Designing an antibody Fv against thioredoxin

The starting design is an antibody Fv for which modelling finds no reliable placement on its target, the small redox protein thioredoxin from Thermoplasmata. All structures and binding outcomes here are computed, not measured.

Target sequence: MNEGSTIPELTDEGFEDFLKERDLVIVDFWGPACAPCKMIAPVLEQLASEMRDKVTFAKMDVTKNMKTSMELGIRSIPTLAFYRKGKLVKMKAGFMPKPRLIAEIREIS

Starting design: VH: QVQLQESGPGLVKPSQTLSLTCTVSGGSISDKDYAWSWIRQPPGKGLEWIGVIYHKGITDYSPSLKSRVSISWDTSKNQFSLKLSSVTPADTAVYYCARTSDGDSGYYFDYWGQGTMVTVSS VL: QSALTQPPSVSGTPGQSVTISCAGANNDVGGYYIVSWYQQLPGTAPKLMIYKVSTRPSGIPDRFSGSKSGNTASLTISGLQAEDEADYYCASLGDDSAAVFGTGTKLTVL

The predicted pose of the binder on its target:
């Protein structure tokens, strides 16, 4: 896969199947009128390229996919949800810089 | 209370590697809630962030210096260090180490060392 | 190159309020929403005055306040005192998630 690929957009319907096919997935719950979502997006694109053999990134628009965000209890965006083998292991709300995100990934690897 | 102290040579010749150490007391550098930065200030000029080291040894660097800089640590001595290679007189500055707090708010630097002047001259 | 522009100098008399601006070149909505401010007295290390745009650390007088409007953050010093004469720097994250300091402002108290 070439560097700079767009992170796949998930929907409520495909969410569980996407997760169970992969070992480590980070899902960015975002929305269109969200400045900190725009700030974290380039960090996620960089890491998706740099760590493509270790972690899969995906994103979900909470304004169009309310079932998943409601079931997870997401109250603010952006929220990153960390999954291992289809199981939620942690969630982190808000913007975080690249080294912090790498540290969070390594904690669960 | 956390305290930071820079140490290292005050004079470095051009083309050599500048090497500085920051000794931290009153707290552990491996505390996962904090990171540790180097920041410099050329005489009469503004502050410039150089880079940061996070727990587990994860680093990030200023894009303008990335090719010449490395930050490392020795958790047994509670120290972290800066190496800046191929220095020129433009690298003359006061060098500060600082504790870096982050979270959902970006970086801020709440404890600073007193600074150490490094002159690059032949 | 720094993307955070501050006025090179500001001045005021004791008791007045002064405002120091910190403007980012990034015109995306909220691109510089996390700002911190530092005071540097002559010959000393910088001191954190404000973080998270408007939060004061313990021990910082309430006459120092921070705010943000659009792409501009502001540090306001009310009840100006002679001891406030210093250089002031803002800091934020840049587009590449690296820390960036503003260009600095010399505050003179007349």
């Amino acid at each position: 896969m070439n560097e700079g690929s767009t992170i796949p957009e998930l929907t409520d319907e495909g969410f569980e199947d996407f997760l169970k096919e992969r070992d480590l997935v980070i899902v960015d719950f975002w929305g269109p009128a969200c400045a900190p979502c725009k700030m974290i997006a380039p960090v996620l694109e960089q890491l998706a390229s740099e760590m493509r053999d270790k972690v899969t990134f995906a994103k979900m628009d909470v304004t169009k996919n309310m079932k998943t965000s409601m079931e997870l209890g997401i109250r603010s965006i952006p929220t990153l949800a960390f999954y291992r083998k289809g199981k939620l292991v942690k969630m982190k709300a808000g913007f975080m810089p690249k080294p912090r995100l790498i540290a969070e990934i390594r904690e669960i690897s | 209370q956390v305290q930071l102290q820079e140490s290292g040579p005050g004079l470095v010749k051009p083309s050599q590697t500048l090497s500085l150490t920051c000794t931290v007391s009153g707290g552990s550098i491996s505390d996962k809630d904090y990171a540790w930065s180097w920041i410099r200030q050329p005489p009469g000029k503004g502050l410039e962030w150089i880079g940061v080291i996070y727990h587990k040894g994860i680093t990030d660097y200023s894009p303008s210096l990335k090719s010449r800089v490395s930050i490392s640590w020795d958790t047994s001595k509670n120290q972290f260090s800066l190496k800046l290679s191929s220095v020129t007189p433009a690298d003359t500055a006061v060098y500060y180490c600082a504790r870096t707090s982050d979270g959902d708010s970006g970086y801020y630097f709440d404890y600073w060392g007193q600074g150490t002047m490094v002159t690059v001259s032949s | 190159q720094s993307a955070l522009t501050q006025p090179p100098s500001v001045s005021g008399t004791p008791g007045q309020s002064v405002t120091i601006s910190c403007a980012g070149a990034n015109n995306d909505v909220g691109g510089y929403y996390i700002v911190s401010w530092y005071q540097q007295l002559p010959g000393t290390a910088p001191k954190l005055m404000i973080y998270k745009v408007s939060t004061r650390p313990s021990g910082i007088p309430d006459r120092f306040s921070g705010s943000k409007s659009g792409n501009t953050a502001s540090l306001t010093i009310s009840g100006l005192q002679a001891e406030d004469e210093a250089d002031y720097y803002c800091a934020s994250l840049g587009d590449d998630s690296a820390a960036v300091f503003g260009t600095g402002t010399k505050l003179t108290v007349l």

Numbering runs sequentially along each chain rather than by an antibody scheme. Binder residues are marked VH or VL, and unmarked residues belong to the target. Each step alters the incumbent, the best design so far, and is compared with it.

Step 1. VH Y54E is predicted to be harmful. It replaces an aromatic ring in CDR-H2 with an acid. Neither version settles into a dependable pose, so contacts cannot explain the difference.

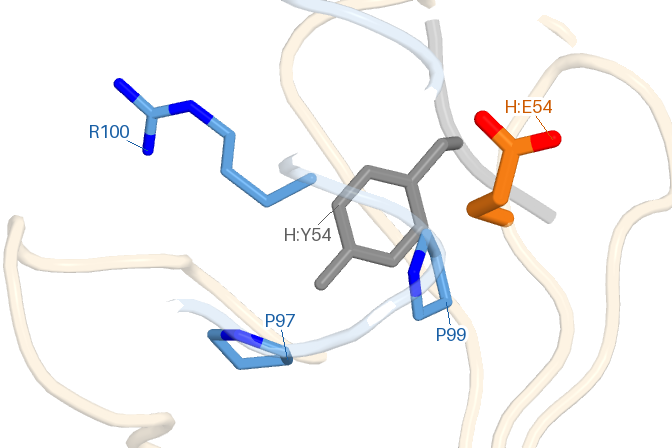
VH Y54E near Pro97, Pro99 and Arg100, with old side chains gray, new ones orange and target residues blue. Only one of the repeated predictions is pictured each time, with dashes for its possible hydrogen bonds; the text follows the consensus of the predictions, so the two can differ.

Step 2. With VH I58V/D60G, predicted binding is greatly improved, and this becomes the incumbent. The Fv now has a defined pose. In CDR-H2, VH Val58 rests on Pro99, Ile102, Ala103 and Arg106 along a target helix, while VH Gly60 grazes Pro99. Trimming both side chains, and shedding a charge, may let the loop approach this partly nonpolar surface, though neither swap can take the credit alone.

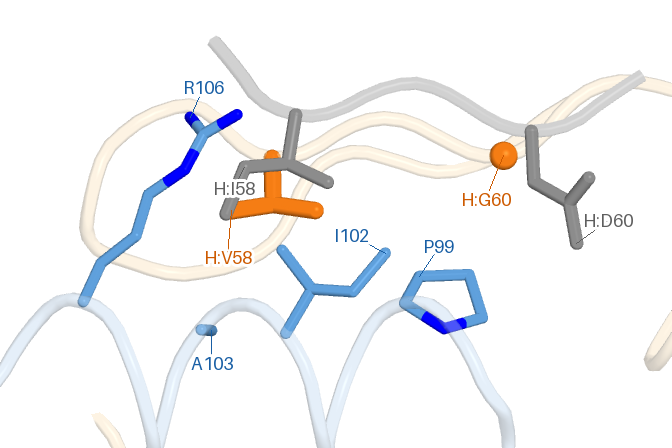
VH I58V/D60G with Pro99, Ile102, Ala103 and Arg106.

Step 3. VH Y54R/Y107Q is expected to be a much weaker binder. In the incumbent, VH Tyr54 lies against Pro99 and Arg100, and VH Tyr107 of CDR-H3 against Pro97. The variant has no reliable pose. Aromatic rings stack well on proline, and flexible polar side chains are probably poor substitutes.

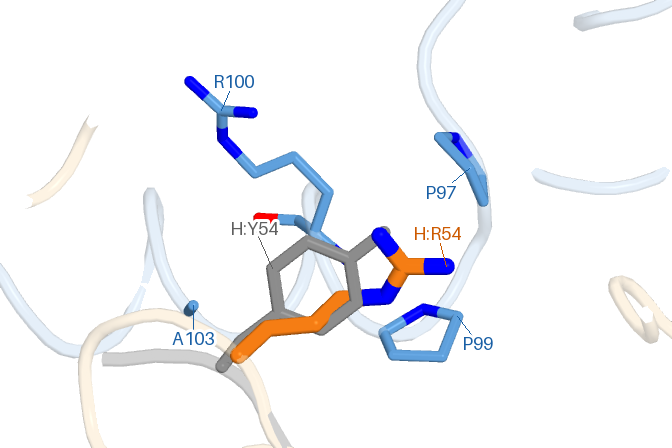
VH Y54R overlaid on the incumbent's pose, with Pro97, Pro99, Arg100 and Ala103.

Step 4. VH V58I/D102E is far inferior by the score. VH Ile58 touches the same four residues as the valine. In CDR-H3, VH Glu102 keeps the aspartate's Pro97 contact and Arg100 salt bridge, and adds packing against Arg100. These contacts do not explain the drop, although one extra carbon at each site might disturb a close fit.

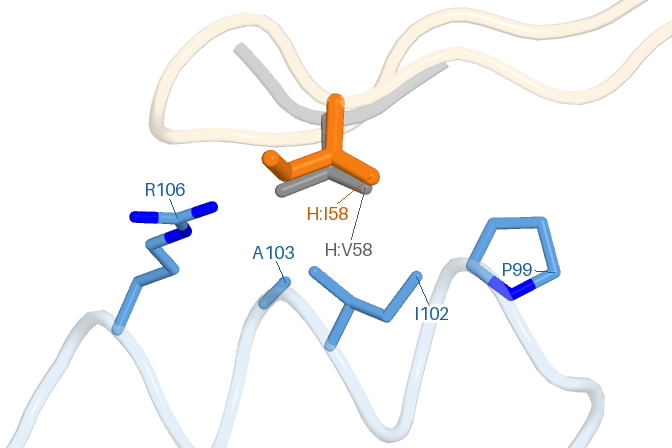
VH V58I with Pro99, Ile102, Ala103 and Arg106.

Step 5. VH Y54E/T59M is predicted to be very harmful. The ring that covered Pro99 and Arg100 is gone, VH Thr59, which only brushed Pro99, becomes longer, and the pose turns uncertain. Glutamate might seem a good partner for Arg100, but together with step 1 this suggests that a charge cannot replace the ring's packing.

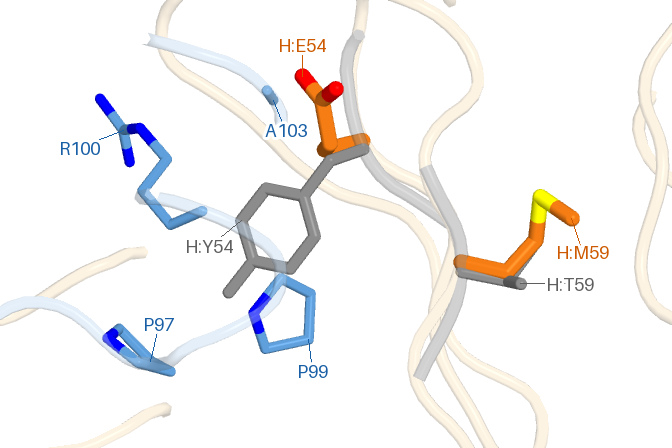
VH Y54E/T59M overlaid on the incumbent's pose, with Pro97, Pro99, Arg100 and Ala103.

Step 6. VL L93I leaves predicted binding essentially unchanged, and the incumbent stays. This CDR-L3 residue still packs against Phe95 and now reaches Pro97 too. Elsewhere, the VH Lys56 backbone gains a hydrogen bond to Arg106, and VH Asp102 packs against Arg100. Either hydrophobic isomer seems to suit Phe95, and the added contacts bring no clear benefit.

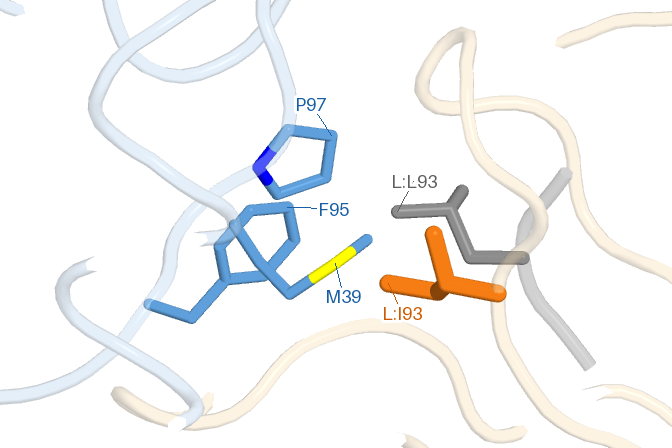
VL L93I with Met39, Phe95 and Pro97.

Step 7. VH H55A/K56L sharply reduces predicted binding. These CDR-H2 residues had lain along the helix, VH His55 on Ala103, Glu104 and Glu107, and VH Lys56 on Arg106 and Glu107. Without them no dependable pose emerges. Two nonpolar side chains probably make a poor match for this charged stretch.

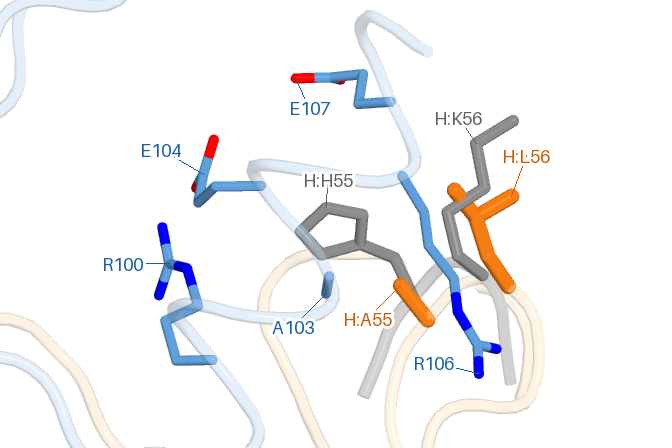
VH H55A/K56L with Arg100, Ala103, Glu104, Arg106 and Glu107.

Step 8. VH D102P is expected to bind far more weakly. The aspartate had touched Pro97 and formed a salt bridge with Arg100, and the variant cannot be placed reliably. Proline removes the charge and restricts the backbone, and either effect could unsettle CDR-H3.

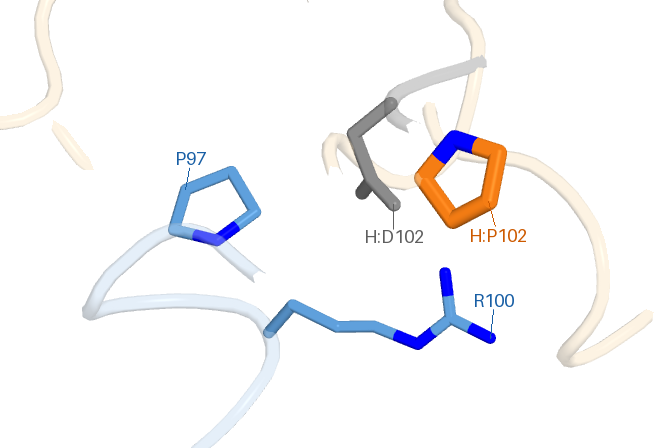
VH D102P overlaid on the incumbent's pose, with Pro97 and Arg100.

Step 9. By the score, VH Y54R/V58I is greatly inferior. Both residues had packed around Pro99, and the defined pose disappears. Arginine brings a positive charge near Arg100, while isoleucine adds bulk against the helix. Each swap has appeared in another unfavorable pair, so the blame cannot be divided.

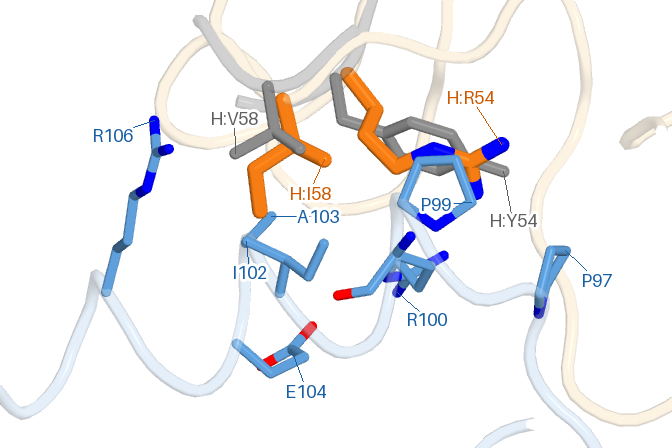
VH Y54R/V58I overlaid on the incumbent's pose, with Pro99, Arg100, Ile102, Ala103 and Arg106.

Step 10. For VH D104L/VL L93K, predicted binding is much reduced. VH Asp104 of CDR-H3 had only skimmed Ala93, Gly94 and Phe95, whereas VL Leu93 packed against Phe95. No convincing pose remains. A lysine charge beside that nonpolar ring is a plausible cause, but the new leucine may also disrupt its own loop.

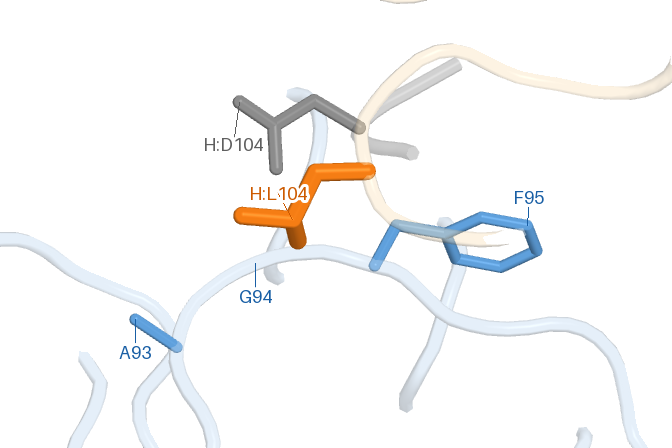
VH D104L with Ala93, Gly94 and Phe95.

Step 11. VH H55W/Y107D is predicted to be strongly harmful. The Fv keeps a pose, but VH Trp55 meets only Ala103 and Glu104, giving up Glu107. VH Asp107 scarcely reaches Pro97, and VH Asp102 loses its contact with that proline. The two extra contacts seen in step 6 return, yet apparently do not offset the thinner cover over Pro97 and Glu107.

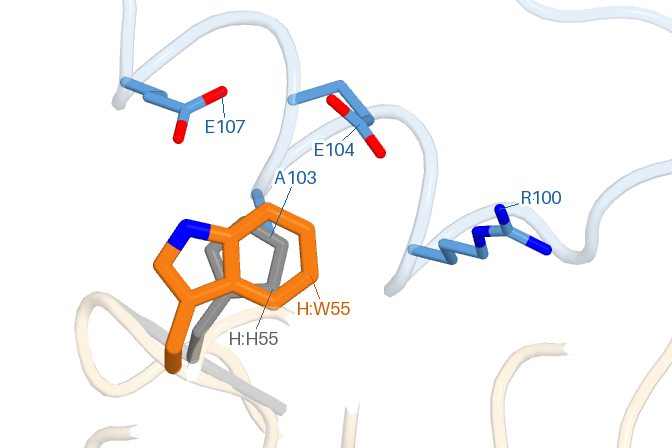
VH H55W with Arg100, Ala103, Glu104 and Glu107.

Step 12. VL Y32D is expected to be a stronger binder and becomes the incumbent. The CDR-L1 tyrosine had packed on Ala35, Pro36 and Met39 in another helix, while the aspartate makes no lasting target contact. VL Ser97 also loses its packing on Lys98. The gains lie in the other chain: VH His55 hydrogen-bonds to Glu104, VH Gly103 forms a backbone-to-backbone hydrogen bond with Phe95, and VH Asp104 packs on Ala93. Removing the ring may allow the Fv to seat itself better.

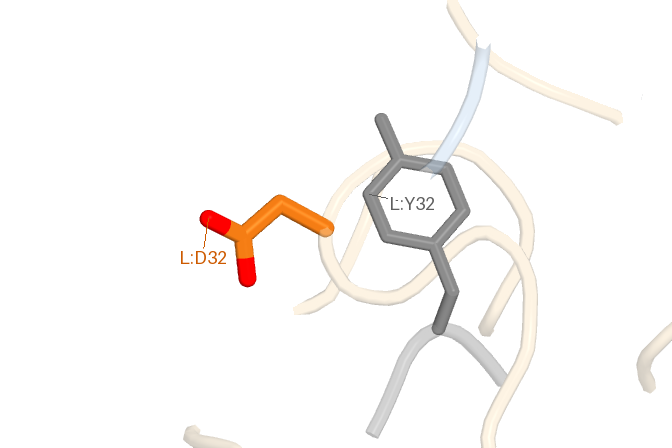
VL Y32D with the previous binder overlaid on the new pose, and no target residue near enough to draw.

Step 13. VH H55Y/VL D95S is inferior by the score. VH Tyr55 keeps the hydrogen bond to Glu104 but no longer packs against it, and VL position 95 makes no steady contact in either form. The backbones of VH Lys32 and VH Asp33 in CDR-H1 lose their hydrogen bonds to Arg100, and VH Lys56 leaves Glu107. These losses may outweigh small gains at Arg106 and Gly94.

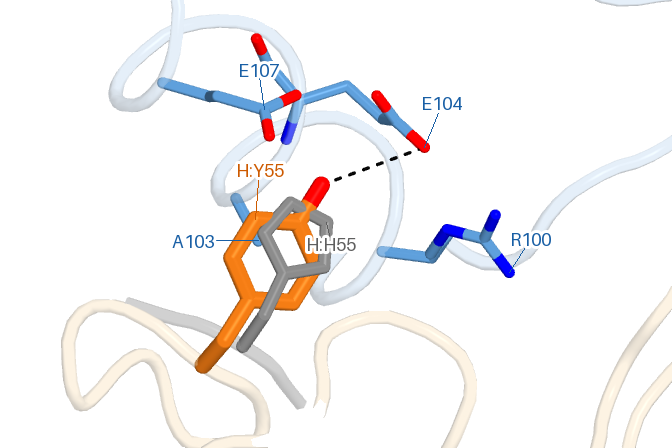
VH H55Y with Arg100, Ala103, Glu104 and Glu107.

Step 14. VH T59L/G60L lowers predicted binding severely. The original residues just brushed Pro99, and with two leucines the pose is no longer defined. Light contact need not mean spare room: as step 2 also suggests, this part of CDR-H2 may need to stay small.

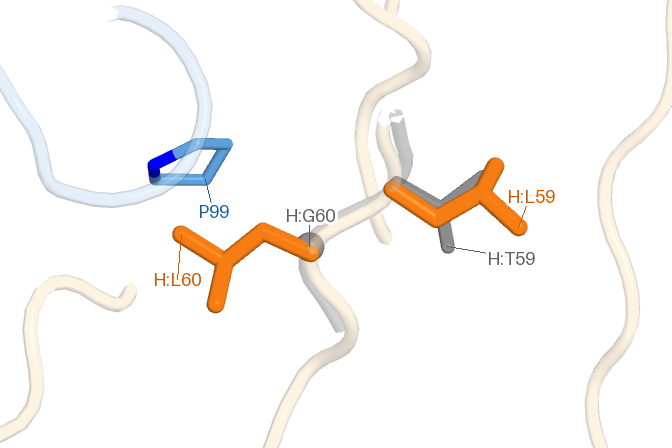
VH T59L/G60L overlaid on the incumbent's pose, with Pro99.

Step 15. VL D95S alone is predicted to be harmful. Neither side chain at this CDR-L3 position holds a target contact. Even so, VH Asp33 loses its backbone bond to Arg100 and VH His55 lets go of Glu104, despite new contacts at Arg106 and Lys98. The aspartate presumably acts indirectly, through loop shape or charge, and this swap could account for some of the decline in step 13.

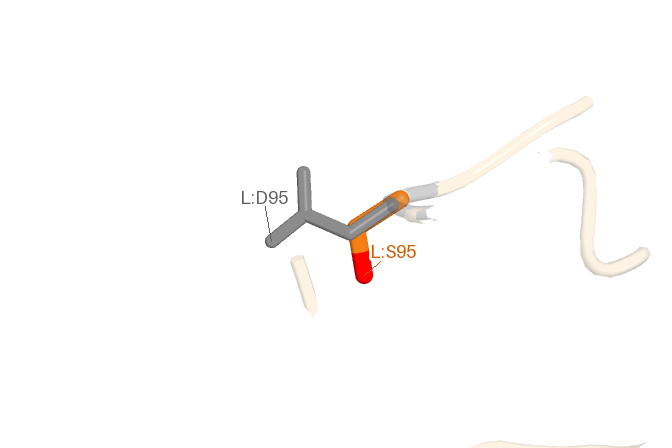
VL D95S, with no target residue near enough to draw.

Step 16. With VH D102E, predicted binding is reduced. The Pro97 contact and Arg100 salt bridge survive, with added packing on Arg100. However, VH Gly103 loses its backbone bond with Phe95, and VH Asp104 leaves Ala93. New contacts form, including VH Ser105 and VL Ile34 with Phe95, but the longer acid seems to shift CDR-H3 into a poorer arrangement.

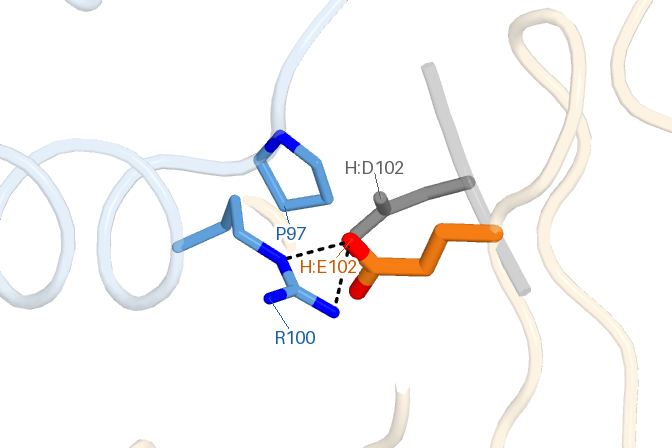
VH D102E with Pro97 and Arg100.

Step 17. VH H55Y/VL L93I is expected to be a weaker binder. VL Ile93 still meets Phe95. VH Tyr55 retains the Glu104 hydrogen bond but packs only on Ala103, losing both glutamates, and VH Asp33 loses its backbone bond to Arg100. Since VL L93I was harmless by prediction in an earlier background, the tyrosine is the likelier cause.

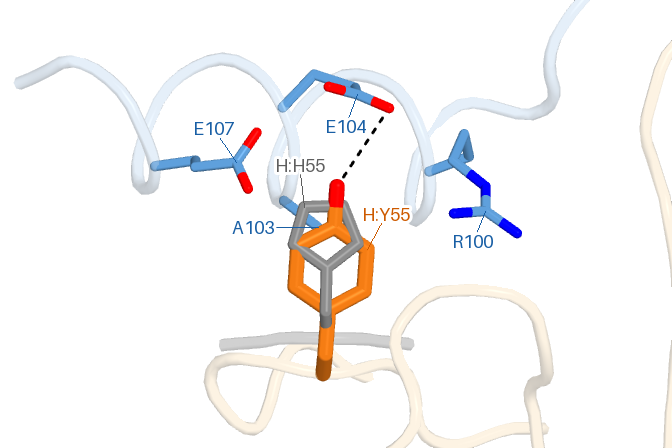
VH H55Y with Arg100, Ala103, Glu104 and Glu107.

The best design overall is the incumbent from step 12, carrying VH I58V/D60G and VL Y32D. It is far superior to the start by the score, and its interface is predicted with confidence.

Final design: VH: QVQLQESGPGLVKPSQTLSLTCTVSGGSISDKDYAWSWIRQPPGKGLEWIGVIYHKGVTGYSPSLKSRVSISWDTSKNQFSLKLSSVTPADTAVYYCARTSDGDSGYYFDYWGQGTMVTVSS VL: QSALTQPPSVSGTPGQSVTISCAGANNDVGGDYIVSWYQQLPGTAPKLMIYKVSTRPSGIPDRFSGSKSGNTASLTISGLQAEDEADYYCASLGDDSAAVFGTGTKLTVL

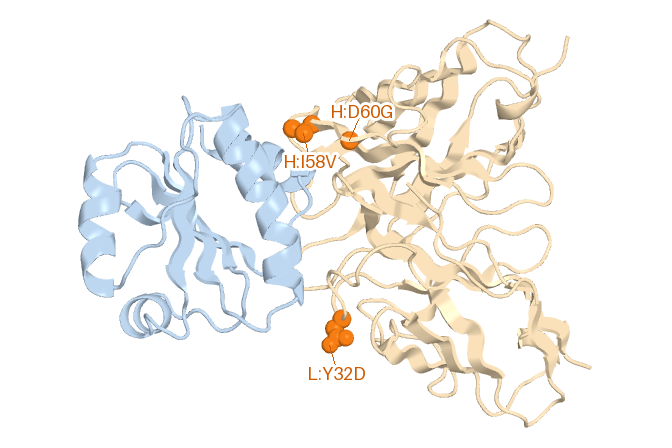
The whole final complex, with the target pale blue, the binder pale orange and side chains that differ from the start as orange spheres.

Against this target, the predictions favor a binder that follows the helix from Lys98 to Glu107 and covers the preceding loop. The two prolines suit rings, with VH Tyr54 on Pro99 and VH Tyr107 on Pro97, and the helix face suits compact VH Val58 with small residues following it. Arg100 takes a short acid, VH Asp102, plus backbone hydrogen bonds from CDR-H1. Glu104 and Glu107 are best served by VH His55 and VH Lys56. Phe95 accepts leucine or isoleucine at VL 93 and a backbone bond from VH Gly103. At the rim, VL Tyr33 and VL Ile34 cover Pro36 and Met39, while aspartates are preferred at VL 32 and 95 despite making no steady contact.

The predictions argue against replacing the proline-facing tyrosines with polar or charged residues, enlarging VH 55 or VH 58 to 60, and lengthening or removing the acid at VH 102. Several of these preferences rest on paired swaps and are therefore less certain for any single position.